The target is an archaeal winged helix-turn-helix transcriptional regulator. The site considered here is mostly helical, with adjoining strand and loop residues, and the binder is an antibody Fv. All structures and binding outcomes below are computed predictions, and none is an experimental measurement.

Target sequence: MKDDKFLKCIVDANRRKILKFLGEGEKCVNEISEFTGIEQSLVSHHLKMLRDCGLVKGRQDGKKTMYSLSDDEIYSIIKMIEKVAYKIIKECE

Starting design: VH: QVQLVQSGAEVKKPGASVKVSCKAFGYNFASSILHWVRQAPGQGLEWVGNIFPDYGSTAYAQKFQGRVTMTRDTSISTAYMELSRLRSDDTAVYYCARRQPKLGGALGSWGQGTMVTVSS VL: DIQMTQSPSSVSASVGDRVTIACQASQYISDYLNWYQQRPGKAPQLLIYKASSLLSGVPSRFSGSGSGTDFTLTINSLQPEDFATYYCQQNEEFPYTFGGGTKLEIK

Folding the sequences together gives this model.
Amino acid sequence: MKDDKFLKCIVDANRRKILKFLGEGEKCVNEISEFTGIEQSLVSHHLKMLRDCGLVKGRQDGKKTMYSLSDDEIYSIIKMIEKVAYKIIKECE
Amino acid sequence: QVQLVQSGAEVKKPGASVKVSCKAFGYNFASSILHWVRQAPGQGLEWVGNIFPDYGSTAYAQKFQGRVTMTRDTSISTAYMELSRLRSDDTAVYYCARRQPKLGGALGSWGQGTMVTVSS
Amino acid sequence: DIQMTQSPSSVSASVGDRVTIACQASQYISDYLNWYQQRPGKAPQLLIYKASSLLSGVPSRFSGSGSGTDFTLTINSLQPEDFATYYCQQNEEFPYTFGGGTKLEIK
């Protein structure tokens, strides 16, 4: 199912961090690595997975690939997951 | 040692533009995100935007979208912030600040600030 | 945008006092909360990053705590050089936002 593929793609915390940063606009691998603190080869691996899931698209700009969200609603979904998860944890305390 | 040196104070009339420079020393300018933050007299700190100098990609606070342009020249390790269509409420000290991933992305080094005064 | 509410807006205290400054985020920011000190006429300086980590060279009388939405900066045994304005700042997501500041006045 398409939603199962989407969910499997976003369970990883690093991929969610990358998706959130891409909500700010188009980024190359080394900027994503600088921002997230994730090593560049691991960032590239995660971007390939996100692209295969259809959550991220690449645009070639010279020697660099510029990555962006496929849909702005992806950012909203990630933020809502965090909001609801925080609300639930706060109520359990 | 890390240092950010900004251009001198500016006095402008409403409707004009200003371009503030920030020259970096002591770190790899191209590979570190640089932020711009302003402070109106007697007021708090307000984020304006940032630039990744290697590629030149930017993000701006929505309040400044369409009026601010951030650029750089990596050959001289210098970033620029240009603010257009100035109004009196743009009067502020403008700071550049270096993002440091080792500090959780906090702004570990700041320029001395550039006072921009907009008055009739 | 994440709103950062800082309290109190000002405080007057004596040398040797303990001062606590609160910062509240409008939504979850984990530990992506930084504290800056700004002395009059000077640029801000980082004190604490990731909620509780002291920057090298910052006196141990400064401490930070909290996670999620509620954070505090504590200054134990206040010194005359601590006269400044203190700002919290979230860096969880753009746009990065600052608290309104707390002006600390030493008697």

Numbering is sequential along each chain and follows no antibody scheme. In the starting model, the heavy-chain loops gather around target N30, E31, E34 and F35, while the light chain reaches target K20, E24, K79 and Y86. Each step mutates the running best, initially the starting design, and is compared with it.

The first step, heavy-chain Y55S/R99F, leaves expected binding about the same. In CDR-H2, serine gives up the tyrosine's hydrogen bond to target D61 and its packing against D61 and M66. In CDR-H3, phenylalanine lies against target E34 and F35 but lacks the arginine's salt bridge and hydrogen bonds to their backbone. The lost contacts may be worth little, or the mutations may offset each other. Neither is kept.

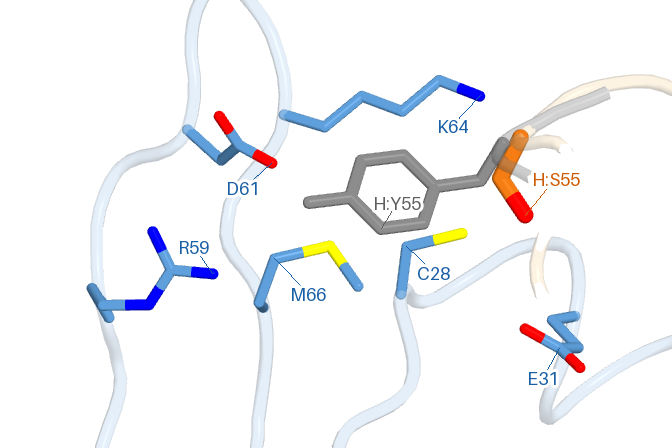
Heavy-chain Y55S near target E31, D61 and M66, with the old side chain in gray, the new one in orange and target residues in blue. Dashes in these pictures mark polar contacts in a single prediction; the description keeps to bonds found in a majority of the models.

Heavy-chain R99I with light-chain S30N is expected to give a stronger binder, and becomes the running best. Isoleucine replaces the arginine's polar contacts at target E34 and F35 with simple packing on E34, while light-chain position 30 has no lasting contact before or after. The pose also shifts: heavy-chain S32 now hydrogen-bonds to target E34, and light-chain Y32 meets target K17 and the backbone of T36, as CDR-H2 loses its hydrogen bonds to target N30 and D61. A compact side chain at heavy-chain 99 may let the Fv settle differently, although the two mutations are not tested apart.

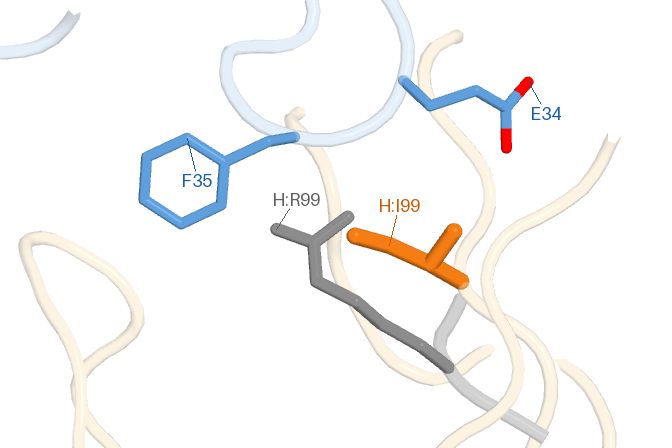
Heavy-chain R99I beside target E34 and F35.

With heavy-chain A59R/I99F, a far weaker binder is expected. The alanine had rested against target E24 and the isoleucine against E34, but the variant cannot be placed reliably, so its contacts are unknown. Both mutations add bulk and could crowd the interface. Because phenylalanine was tolerated in the first step, albeit in another background, the arginine is the likelier cause.

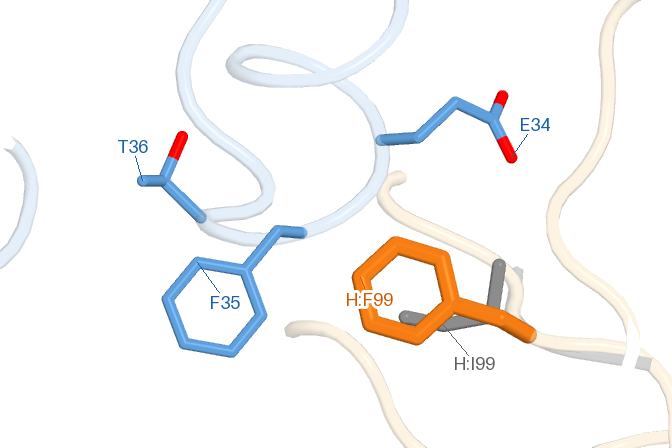
Heavy-chain I99F, overlaid on the earlier pose, with target E34, F35 and T36.

Combining heavy-chain G105E with light-chain Y28R also weakens predicted binding greatly. The glycine had only grazed target E34, F35 and G37, and the tyrosine had brushed target Y86. No dependable model of the new complex emerges. A glutamate would bring bulk and negative charge near target E34, which is a plausible penalty, but its effect cannot be separated from that of the arginine.

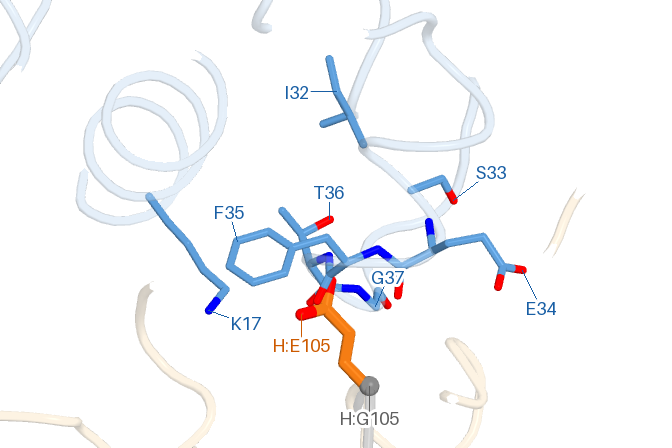
Heavy-chain G105E, superimposed on the earlier pose, near target E34, F35 and G37.

The heavy-chain S31T/Y55R variant is expected to be a weaker binder. Threonine, like serine, hardly reaches target N30 and E34. Arginine forms a salt bridge with target E31 and still touches M66, but loses the tyrosine's packing on C28. Elsewhere, heavy-chain I33 parts from target E31, light-chain Y32 from T36 and light-chain E93 from K20. The new charge pair apparently does not repay these wider losses.

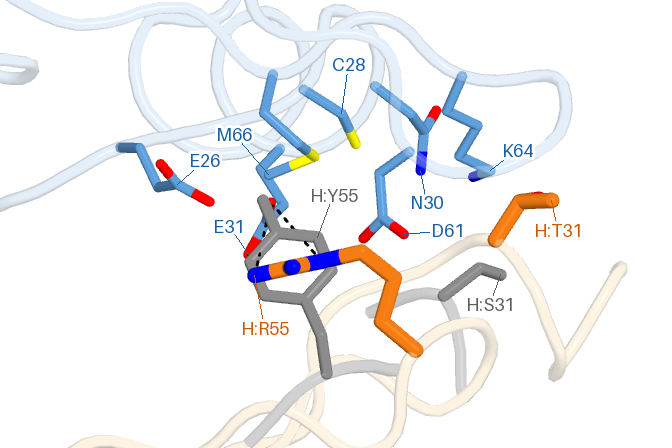
Heavy-chain S31T/Y55R with target C28, N30, E31, E34 and M66.

Next comes heavy-chain F52K with light-chain E92Q, predicted to be a much weaker binder. The phenylalanine had packed against target E31, and the glutamate had formed salt bridges with target K17 and K20. The variant has no trustworthy pose to inspect. Glutamine cannot supply the charge that complements those lysines, and lysine lacks a flat packing face, so either mutation could be responsible.

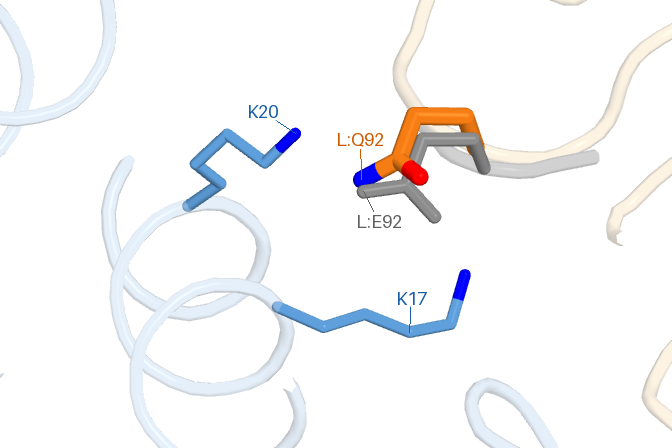
Light-chain E92Q, placed on the earlier pose, with target K17 and K20.

On its own, heavy-chain D54E lowers expected binding strength. Both acids form a salt bridge with target K64, but heavy-chain I33 loses its packing on target E31, as does light-chain E93 on target K79. Accommodating the extra methylene may displace the Fv, which suggests that length matters here even when charge is conserved.

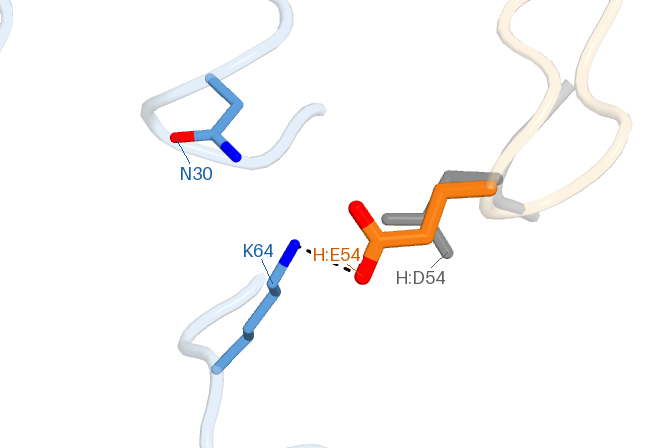
Heavy-chain D54E beside target N30 and K64.

A stronger binder is expected from heavy-chain S31Q with light-chain Y96L, and both mutations are carried forward. Glutamine hydrogen-bonds to target N30, which serine had scarcely touched. Leucine gives up the tyrosine's contact with target F35, while light-chain Y32 gains packing on target T36 and light-chain E93 on K20. The benefit could come from the longer polar side chain, from room freed in CDR-L3, or from both.

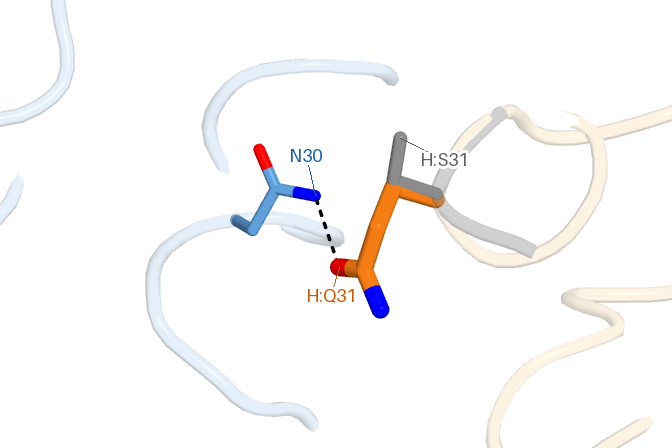
Heavy-chain S31Q next to target N30.

Light-chain F94L is predicted to strengthen binding and enters the running best. Leucine occupies the same patch as phenylalanine, formed by target F21, E24 and F35. Meanwhile heavy-chain I99 gains contact with target F35, and heavy-chain S57 moves its hydrogen bond from target E31 to K27. The smaller side chain probably fits more easily against the two target rings while still covering their nonpolar surface.

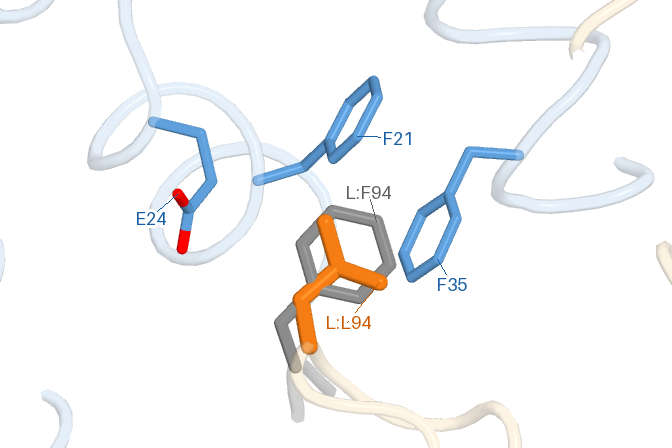
Light-chain F94L among target F21, E24 and F35.

Heavy-chain Y55D makes little difference to expected binding and is not retained. In the running best, the tyrosine packs against target C28, E31 and M66 and hydrogen-bonds to E31 and the C28 backbone. Aspartate trades these for a salt bridge with target K64, at the price of sitting near the like-charged E31. New hydrogen bonds from heavy-chain S57 and T58 to target E31 and K27 may help to balance the exchange.

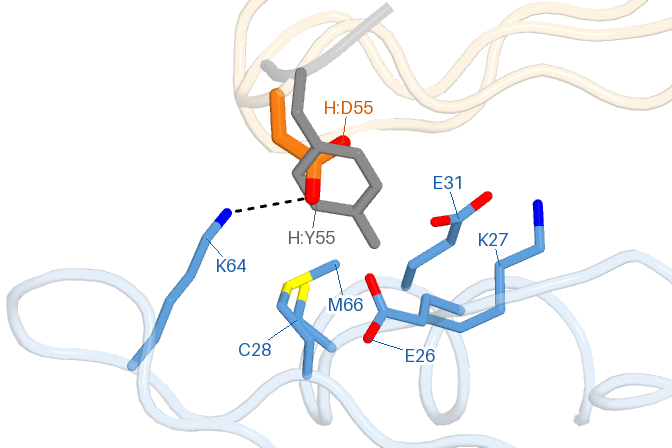
Heavy-chain Y55D with target C28, E31, K64 and M66.

For heavy-chain F52R/G105H, the expectation is a far weaker binder. The phenylalanine had lain against target C28 and E31, with the glycine at the edge of E34, F35 and G37, and the variant yields no reliable pose. Each position has now featured in two large losses, always alongside another mutation. This suggests, without proving, that the ring is needed at one and a lack of bulk at the other.

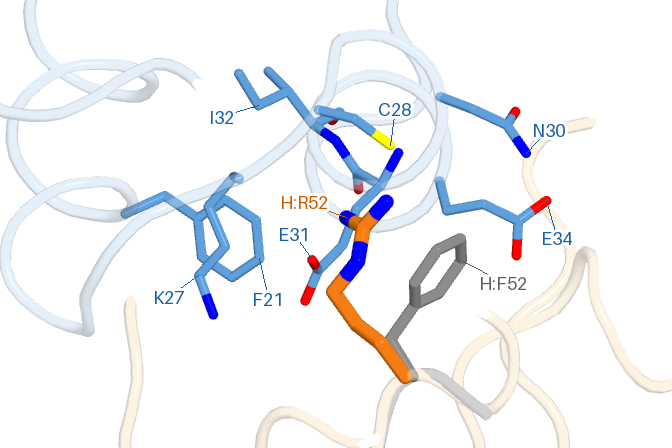
Heavy-chain F52R, overlaid on the earlier pose, near target C28, N30 and E31.

Heavy-chain Q31G/Y55D is expected to bind about as well as the running best, which stays unchanged. Glycine loses the hydrogen bond to target N30, and aspartate again lies near target E31. Since heavy-chain Y55D alone was also neutral, the glutamine appears dispensable, at least in this background. That is a reason not to credit the earlier gain to its hydrogen bond alone.

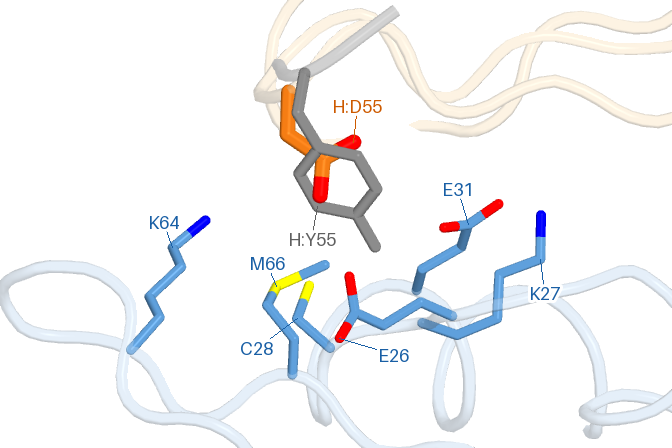
Heavy-chain Y55D near target K27, C28, E31 and K64.

Pairing heavy-chain I99N with light-chain L94M gives a binder of similar predicted strength, and neither is adopted. Asparagine replaces packing on target E34 and F35 with hydrogen bonds to the side chain and backbone of E34. Methionine covers target F21, E24 and F35 as leucine does. A compact polar residue thus seems a workable alternative at heavy-chain 99.

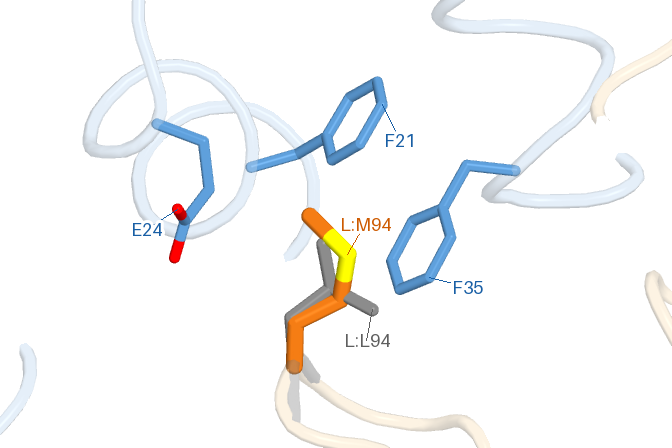
Light-chain L94M against target F21, E24 and F35.

Expected binding also holds level with light-chain Y28F/Y32D, so the running best stands. Phenylalanine preserves the packing on target Y86 and I89, implying that this contact does not need the hydroxyl. Aspartate exchanges packing on target K17 and a hydrogen bond to the T36 backbone for a salt bridge with K17. A lysine offers both a hydrocarbon stem and a charged tip, which may explain why either partner serves.

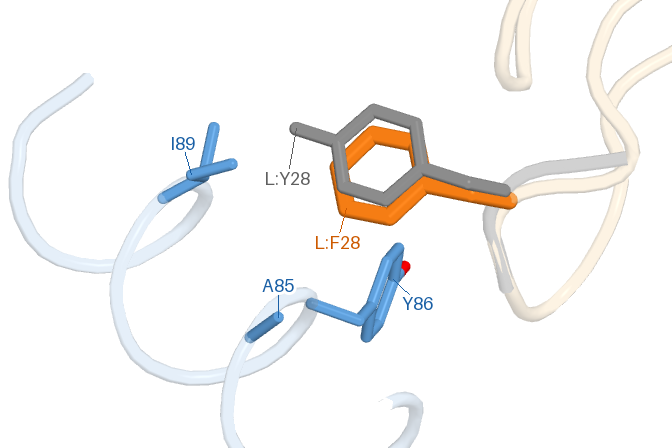
Light-chain Y28F beside target A85, Y86 and I89.

Heavy-chain I33L is expected to make neither a stronger nor a weaker binder, and is set aside. Leucine reproduces the packing on target E31, E34 and F35, and the backbone hydrogen bond to E34 persists. The position appears indifferent to this change in branching.

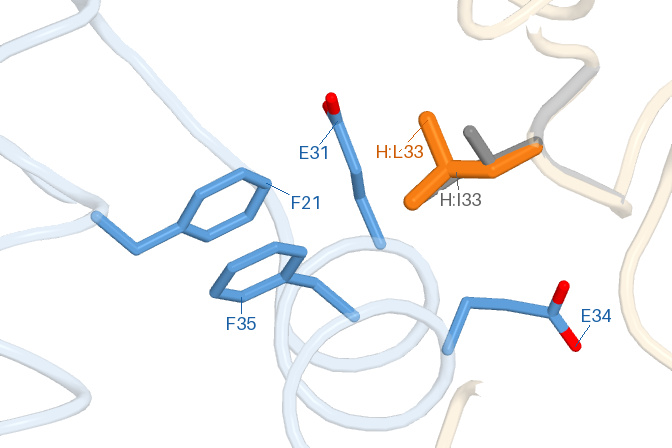
Heavy-chain I33L with target F21, E31, E34 and F35.

Light-chain L94H leaves predicted affinity essentially unchanged, and leucine is kept. Histidine contacts the same target F21, E24 and F35 and adds a hydrogen bond to E24, while heavy-chain I99 loses its packing on target F35. The added bond may merely compensate for that loss and for placing a polar ring against a largely nonpolar patch.

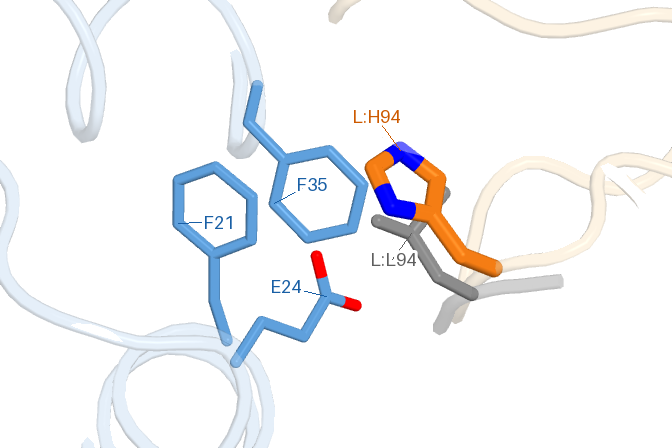
Light-chain L94H beside target F21, E24 and F35.

The best design of the series carries heavy-chain S31Q/R99I and light-chain S30N/F94L/Y96L, and is expected to be a far stronger binder than the starting design. Of these mutations, only light-chain F94L is shown to help in isolation.

Its sequence is: VH: QVQLVQSGAEVKKPGASVKVSCKAFGYNFAQSILHWVRQAPGQGLEWVGNIFPDYGSTAYAQKFQGRVTMTRDTSISTAYMELSRLRSDDTAVYYCARIQPKLGGALGSWGQGTMVTVSS VL: DIQMTQSPSSVSASVGDRVTIACQASQYINDYLNWYQQRPGKAPQLLIYKASSLLSGVPSRFSGSGSGTDFTLTINSLQPEDFATYYCQQNEELPLTFGGGTKLEIK

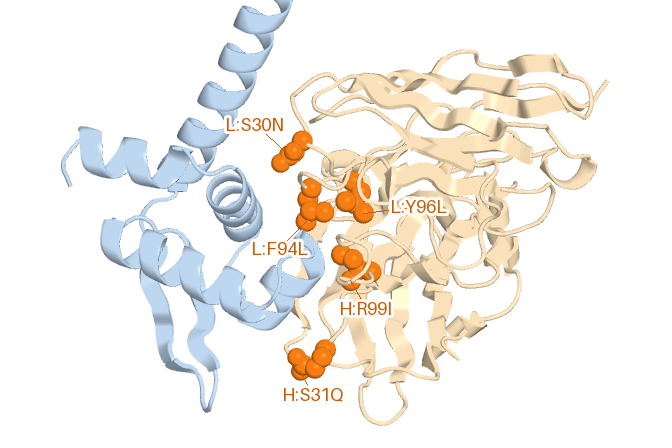
The whole final complex, with the target in pale blue, the binder in pale orange and the side chains that differ from the start as orange spheres.

Overall, the predictions favor medium-sized side chains around target E34 and F35: isoleucine or leucine at heavy-chain 33, isoleucine or perhaps asparagine at heavy-chain 99, and leucine over phenylalanine at light-chain 94, where histidine and methionine also appear acceptable. Around this core, they favor acids facing the target's lysines, with heavy-chain D54 at K64 and light-chain E92 and E93 at K20 and K79. The best model also keeps aromatic rings at heavy-chain 52, against target C28 and E31, and at light-chain 28, against target Y86 and I89. Heavy-chain 31 and 55 and light-chain 32 are more permissive than their contacts suggest.

The clearest single change to avoid is lengthening heavy-chain D54 to glutamate. On the less direct evidence of paired mutations, the predictions also disfavor basic residues at heavy-chain 52, 55 and 59 or light-chain 28, added bulk at heavy-chain G105, and removal of the charge on light-chain E92.